# Fitting a minibinder to an Aeromonas helix-turn-helix regulator

The site on this Aeromonas helix-turn-helix transcriptional regulator posed a mixed chemical problem: positively charged arginines and lysines lay beside tryptophan and valine. A binder had to accommodate both charged and greasy surfaces.

Target sequence: MAHKPERHTLPTAGFIRQSVLLPYLGFSASTLWRKVKQSTFPAPVKLSERVTAWSAALVSAWVLSKNTVK

Starting binder, 92 residues: SKEEELERKIQELLRELARTTSVADIEDMIADFFRLALEKFPAGIDRVFRSLMRFFREKAGHLSPGQVAEIMETVEAMHDYFAELARKKLAQ

Predicted complex (target, then binder):
Amino acid sequence: MAHKPERHTLPTAGFIRQSVLLPYLGFSASTLWRKVKQSTFPAPVKLSERVTAWSAALVSAWVLSKNTVK
Amino acid sequence: SKEEELERKIQELLRELARTTSVADIEDMIADFFRLALEKFPAGIDRVFRSLMRFFREKAGHLSPGQVAEIMETVEAMHDYFAELARKKLAQ
């Protein structure tokens, strides 16, 4: 297993399922889907024929854009 | 027929939901199903929505009322997103 710093960080590579994504973001599933509909959060991608996930890179960029904007 | 295939898949989903107690797992399963329906059964997106809402109103006794309310709100938000995409796909 990879060792990480004690600080909690959002993954920046790969893909993240909704069930894993939501605890990192701290908002509800309904909020997530409303933001996706409004284009204020990245849309999910087709990871496989039957699996919905989010690009970790796009989610990380989104998070950074919120942390640096006053 | 496409309609019969969708109905069979909906019933399979509902059976799996009836034995799932994790809200997070349930919401993953429903999101995956809406995406499947968008890809293969776009004309059926509203039927998927109605079937899910009926299930959570009438058959989800294994979940607390608060869990049911949260899931139904999420299904509504998913439906808003996927129904718009289905409408665009059908217009192509």

The binder's helix 2 lay against target Arg17, Ser19, Lys46 and Arg50, while helix 4 covered Ser30, Trp33 and their neighbours. Each design altered the parent sequence, meaning the best one so far. All structures and binding outcomes here were computed predictions, with nothing measured. Changes always refer to binder residues.

## 1. A31R and E84S

In the predictions, A31R with E84S severely compromised binding. In helix 2, Ala31 had only grazed target Gln18, Trp33 and Thr52; arginine hydrogen-bonded to the first and pressed against the others. In helix 4, Ser84 leaned on target Lys37. However, binder Asp28 lost its contact with Arg17 and its bond to the Ser19 backbone. The bulky cation may have disturbed that network, though neither change was tested alone.

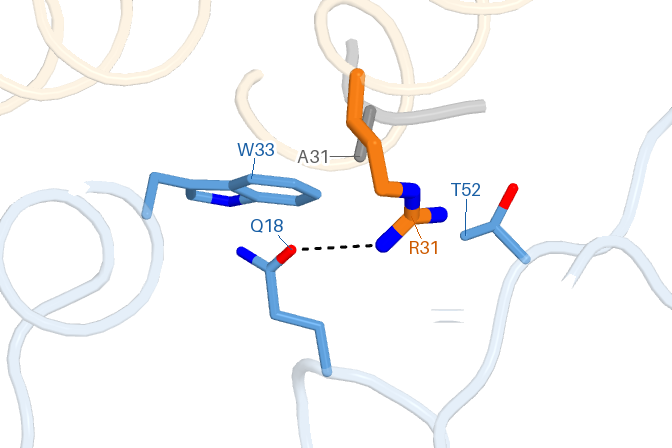
A31R near target Gln18, Trp33 and Thr52, with the old side chain gray, the new one orange and target residues blue. These views use one predicted model apiece and draw its polar contacts as dashes; the text counts only contacts that most of the models share.

## 2. E73N and E84R

The binder received E73N and E84R, and impaired binding was predicted. Helix 4 traded the salt bridge between Glu73 and target Arg34 for a hydrogen bond to Ser30, while Arg84 brought a positive charge close to target Lys37. Lost attraction and new repulsion could both have contributed.

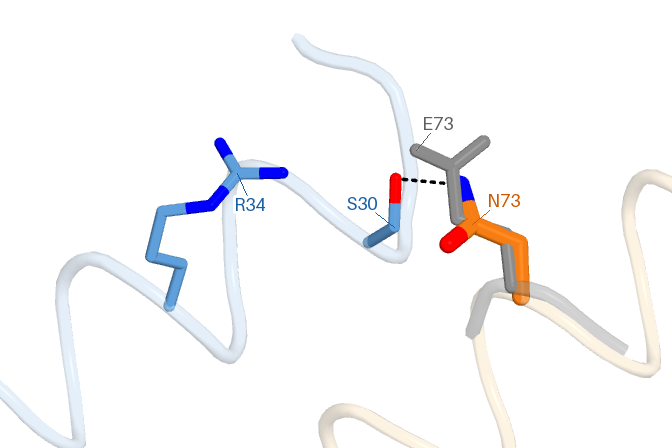
E73N beside target Ser30 and Arg34.

## 3. A24D and Y81L

With A24D and Y81L, predicted recognition of the target deteriorated sharply. Ala24 in helix 2 had rested on target Ser19, and Tyr81 in helix 4 on Trp33 and Val36. The variant could not be placed reliably on the target, so its contacts offered no explanation.

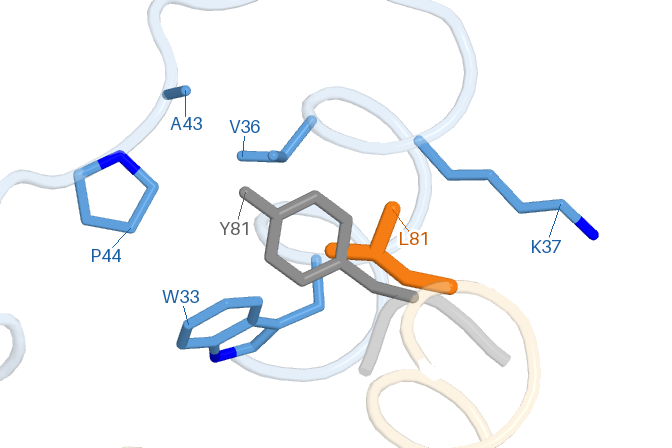
Y81L with target Trp33, Val36, Lys37, Ala43 and Pro44.

## 4. K9E and D28E

When K9E and D28E were applied, modelled binding strengthened. In helix 1, Glu9 replaced a like-charge encounter with target Arg50 by a salt bridge. In helix 2, the longer Glu28 kept aspartate's hydrogen bonds to target Ser19, added one to the Gln18 backbone and formed a salt bridge with Arg17. Both plausibly suited this positive surface, and the pair entered the parent sequence together.

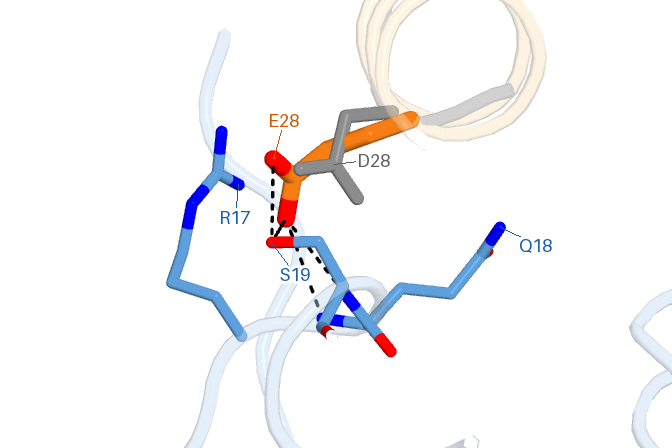
D28E beside target Arg17, Gln18 and Ser19.

## 5. D80P

D80P was expected to make binding neither stronger nor weaker. Proline in helix 4 settled against target Lys37, which aspartate had hardly reached, while binder Thr74 lost its packing against Ser30. The parent sequence was kept.

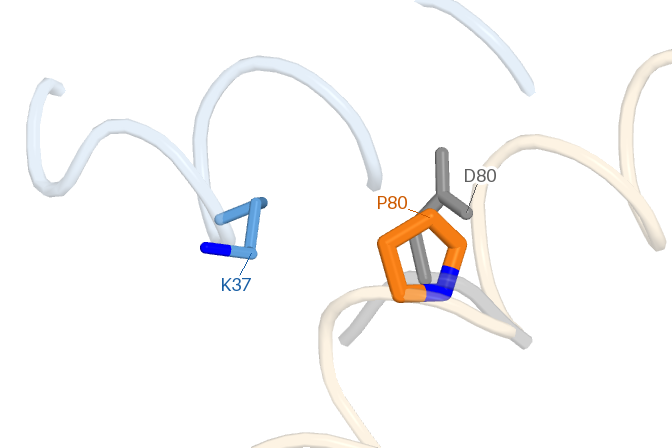
D80P near target Lys37.

## 6. D32E

Once D32E was introduced, the predicted interaction weakened. Asp32 in helix 2 had paired with target Arg17, packed against Arg50 and hydrogen-bonded to the Thr52 backbone. Glutamate kept only the salt bridge. Its extra methylene probably spoiled a fit that depended on length as well as charge.

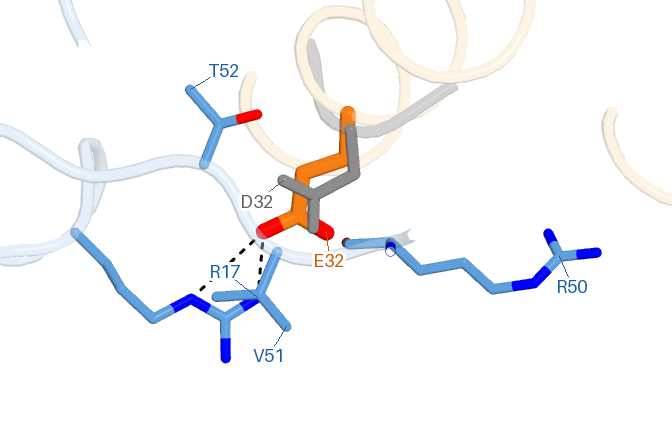
D32E among target Arg17, Arg50, Val51 and Thr52.

## 7. R35M

In the model, R35M boosted binding. Arg35 in helix 2 had packed only against target Lys46, whereas methionine also reached Pro44, Val45 and Thr52. A flexible, uncharged chain apparently suited the nonpolar parts of this patch better than a cation did. Elsewhere, binder Glu27 gained contact with Ala29. Met35 joined the parent sequence.

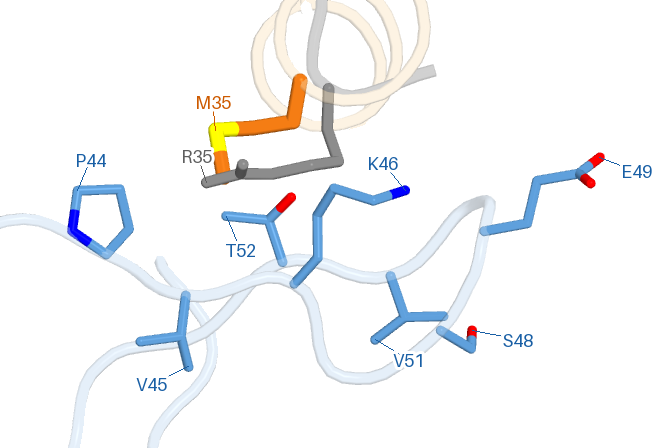
R35M with target Pro44, Val45, Lys46, Ser48, Glu49, Val51 and Thr52.

## 8. A24P and E39D

Helix 2 was changed by A24P and E39D, with no net effect on predicted binding. Proline, like alanine, only brushed target Ser19. Asp39 kept glutamate's contact with target Lys46 and added a salt bridge, but that did not translate into an overall gain. Neither change was retained.

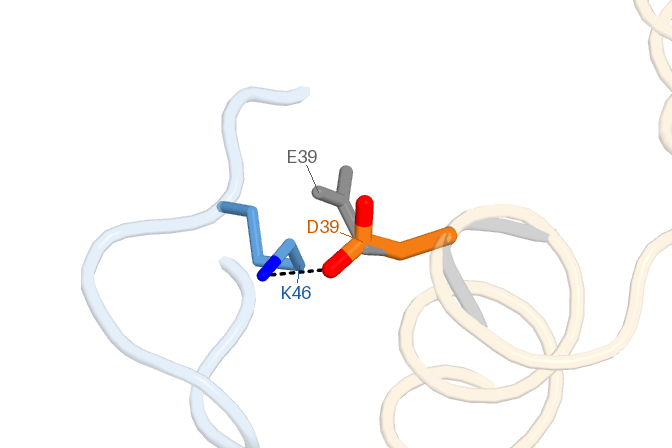
E39D beside target Lys46.

## 9. A31G

With A31G, computed recognition continued essentially unaltered. Ala31 packed against target Trp33 in the parent sequence, while glycine made only glancing contact with Trp33 and Thr52. The methyl group seemed dispensable, though alanine stayed.

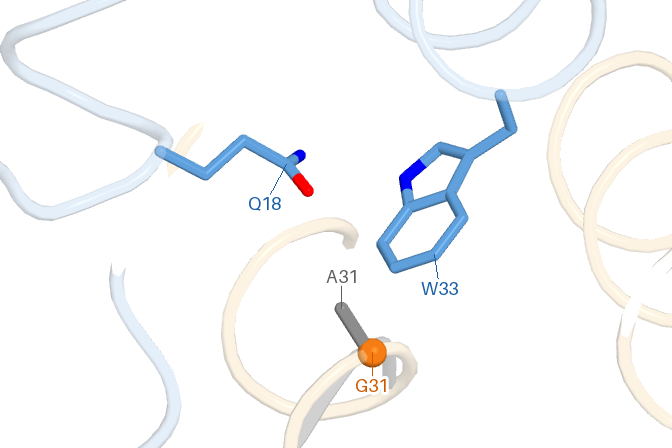
A31G near target Gln18 and Trp33.

## 10. E9Q and E84D

When E9Q and E84D were applied, predicted binding held about level. Gln9 replaced the salt bridge to target Arg50 with a hydrogen bond. The shorter Asp84 lost the bridge that Glu84 now made to Lys37, and binder Lys40 gained contact with Glu49. Neither bridge looked essential, but the parent sequence stood.

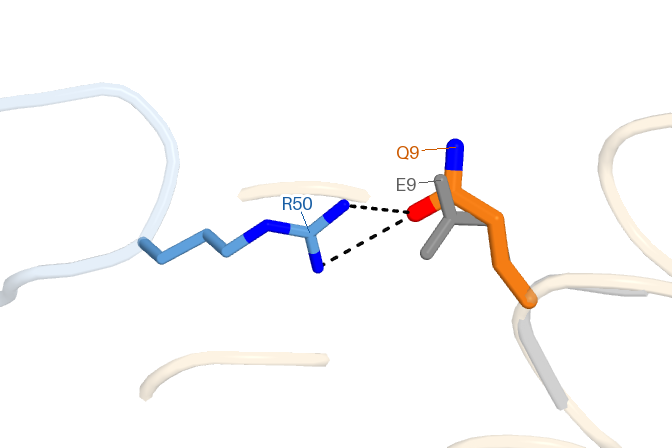
E9Q beside target Arg50.

## 11. A77V and Y81F

A77V with Y81F was expected to leave affinity much as it was. In helix 4, valine packed against target Trp33 and Arg34 where alanine had touched Ser30, and binder Thr74 lost its hold on Ser30. Phe81 preserved tyrosine's contacts with Trp33, Val36 and Lys37, suggesting that the hydroxyl contributed little. Neither change was adopted.

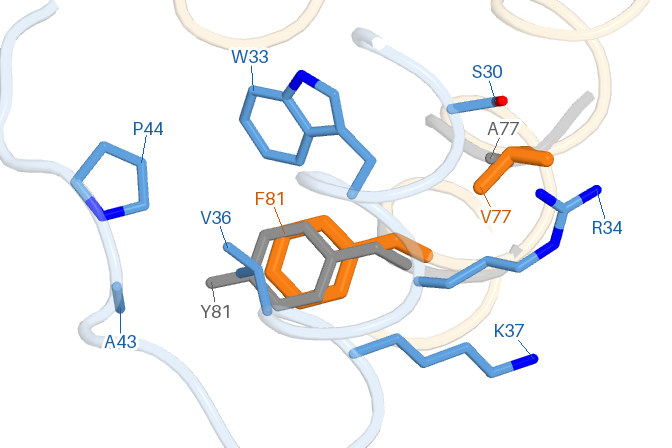
Y81F and A77V with target Ser30, Trp33, Arg34, Val36, Lys37, Ala43 and Pro44.

## 12. E27Q and E39D

Once E27Q and E39D were introduced, the modelled interaction stayed about as strong. Gln27 in helix 2 rested on target Ala29 as glutamate had, a contact needing no charge. Asp39 again bridged to Lys46, while binder Glu28 lost its bond to the Gln18 backbone and Met35 slipped off Pro44. The parent sequence remained.

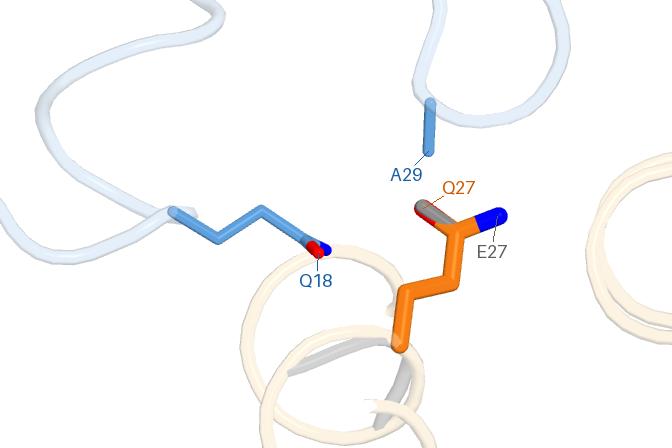
E27Q near target Gln18 and Ala29.

## 13. M78K

In the predictions, M78K compromised binding. Lysine in helix 4 still packed against target Trp33, as methionine had, but binder Met35 lost contact with Pro44 and Ala77 with Ser30. Putting a charge into this largely nonpolar contact may have been costly.

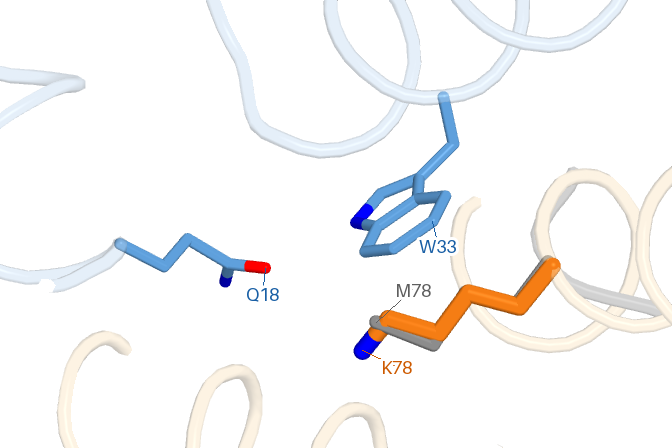
M78K beside target Gln18 and Trp33.

## 14. M35I

The binder was changed by M35I, and predicted binding suffered. Isoleucine kept target Lys46 and Thr52 but missed Pro44 and Val45. Hydrophobicity alone was apparently insufficient: the shorter, branched chain lacked methionine's reach.

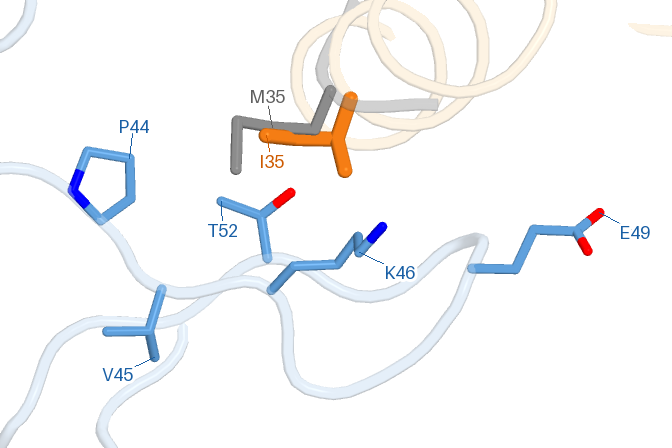
M35I with target Pro44, Val45, Lys46, Glu49 and Thr52.

## 15. E39N

With E39N, recognition of the target was predicted to change little. Asparagine lay against target Lys46 as glutamate had, although binder Met35 lost contact with Val45. Position 39 seemed not to need a negative charge, and the change was dropped.

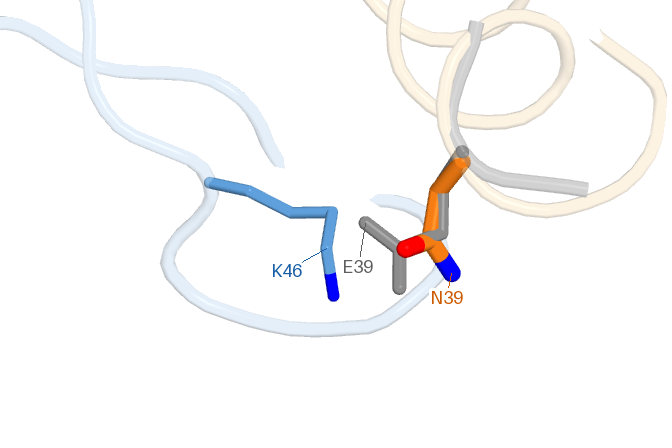
E39N beside target Lys46.

## 16. D80N

When D80N was applied, computed binding stayed roughly the same. Asparagine packed against target Lys37 more closely than aspartate had. As with proline, the added contact brought no evident benefit, and Asp80 stayed.

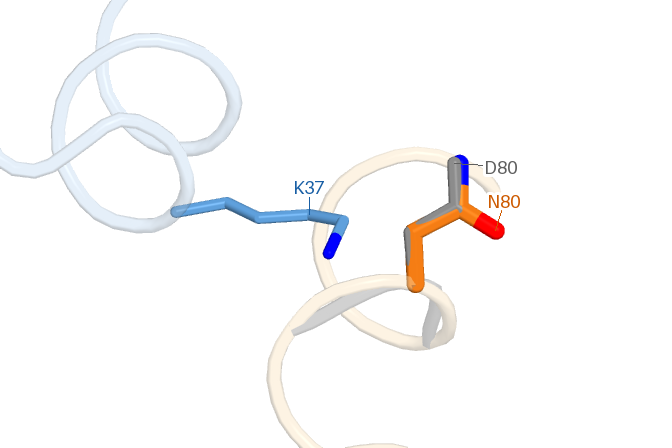
D80N near target Lys37.

## 17. E28Q and Y81D

E28Q with Y81D was expected to make binding far weaker. No dependable arrangement of the complex emerged, so the new contacts were unknown. Glutamine removed the charge that had paired with target Arg17, and aspartate replaced a ring that had lain across Trp33, Val36 and Lys37. Either could have been responsible.

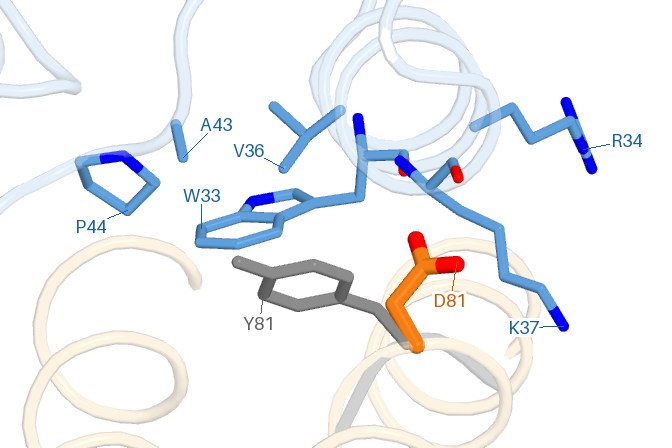
Y81D, laid onto the earlier design's pose, with target Trp33, Arg34, Val36, Lys37, Ala43 and Pro44.

## The best design

Design 7, carrying K9E, D28E and R35M, was the best overall. It had a confidently modelled interface and far better predicted binding than the start.

Final sequence: SKEEELEREIQELLRELARTTSVADIEEMIADFFMLALEKFPAGIDRVFRSLMRFFREKAGHLSPGQVAEIMETVEAMHDYFAELARKKLAQ

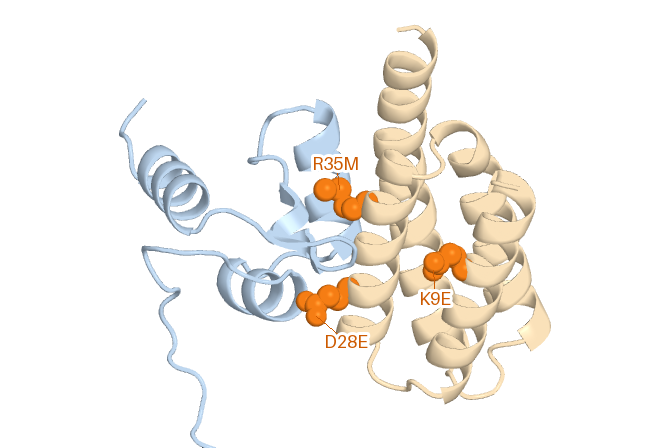
The final complex, with the target pale blue, the binder pale orange and side chains that differ from the start as orange spheres.

## What this target wants

Along helix 2, the predictions favored acids of the right length around target Arg17: aspartate at binder position 32 and glutamate at 28, the latter gained together with Glu9. Position 9, facing Arg50, also tolerated glutamine. At 35, long, flexible methionine covered target Pro44, Val45, Lys46 and Thr52 and outperformed both arginine and isoleucine. Position 31 accepted the small alanine or glycine.

Along helix 4, they favored keeping Met78 and an aromatic ring at 81 against target Trp33, with Glu73 opposite Arg34. The evidence for 73 and 81 came only from paired changes. Positions 27, 39 and 80 tolerated the substitutions tried.

The predictions argued against lysine at 78 and a longer acid at 32. Less certainly, they argued against arginine at 31, losing the ring at 81, and placing positive charges opposite target Lys37 or Arg50.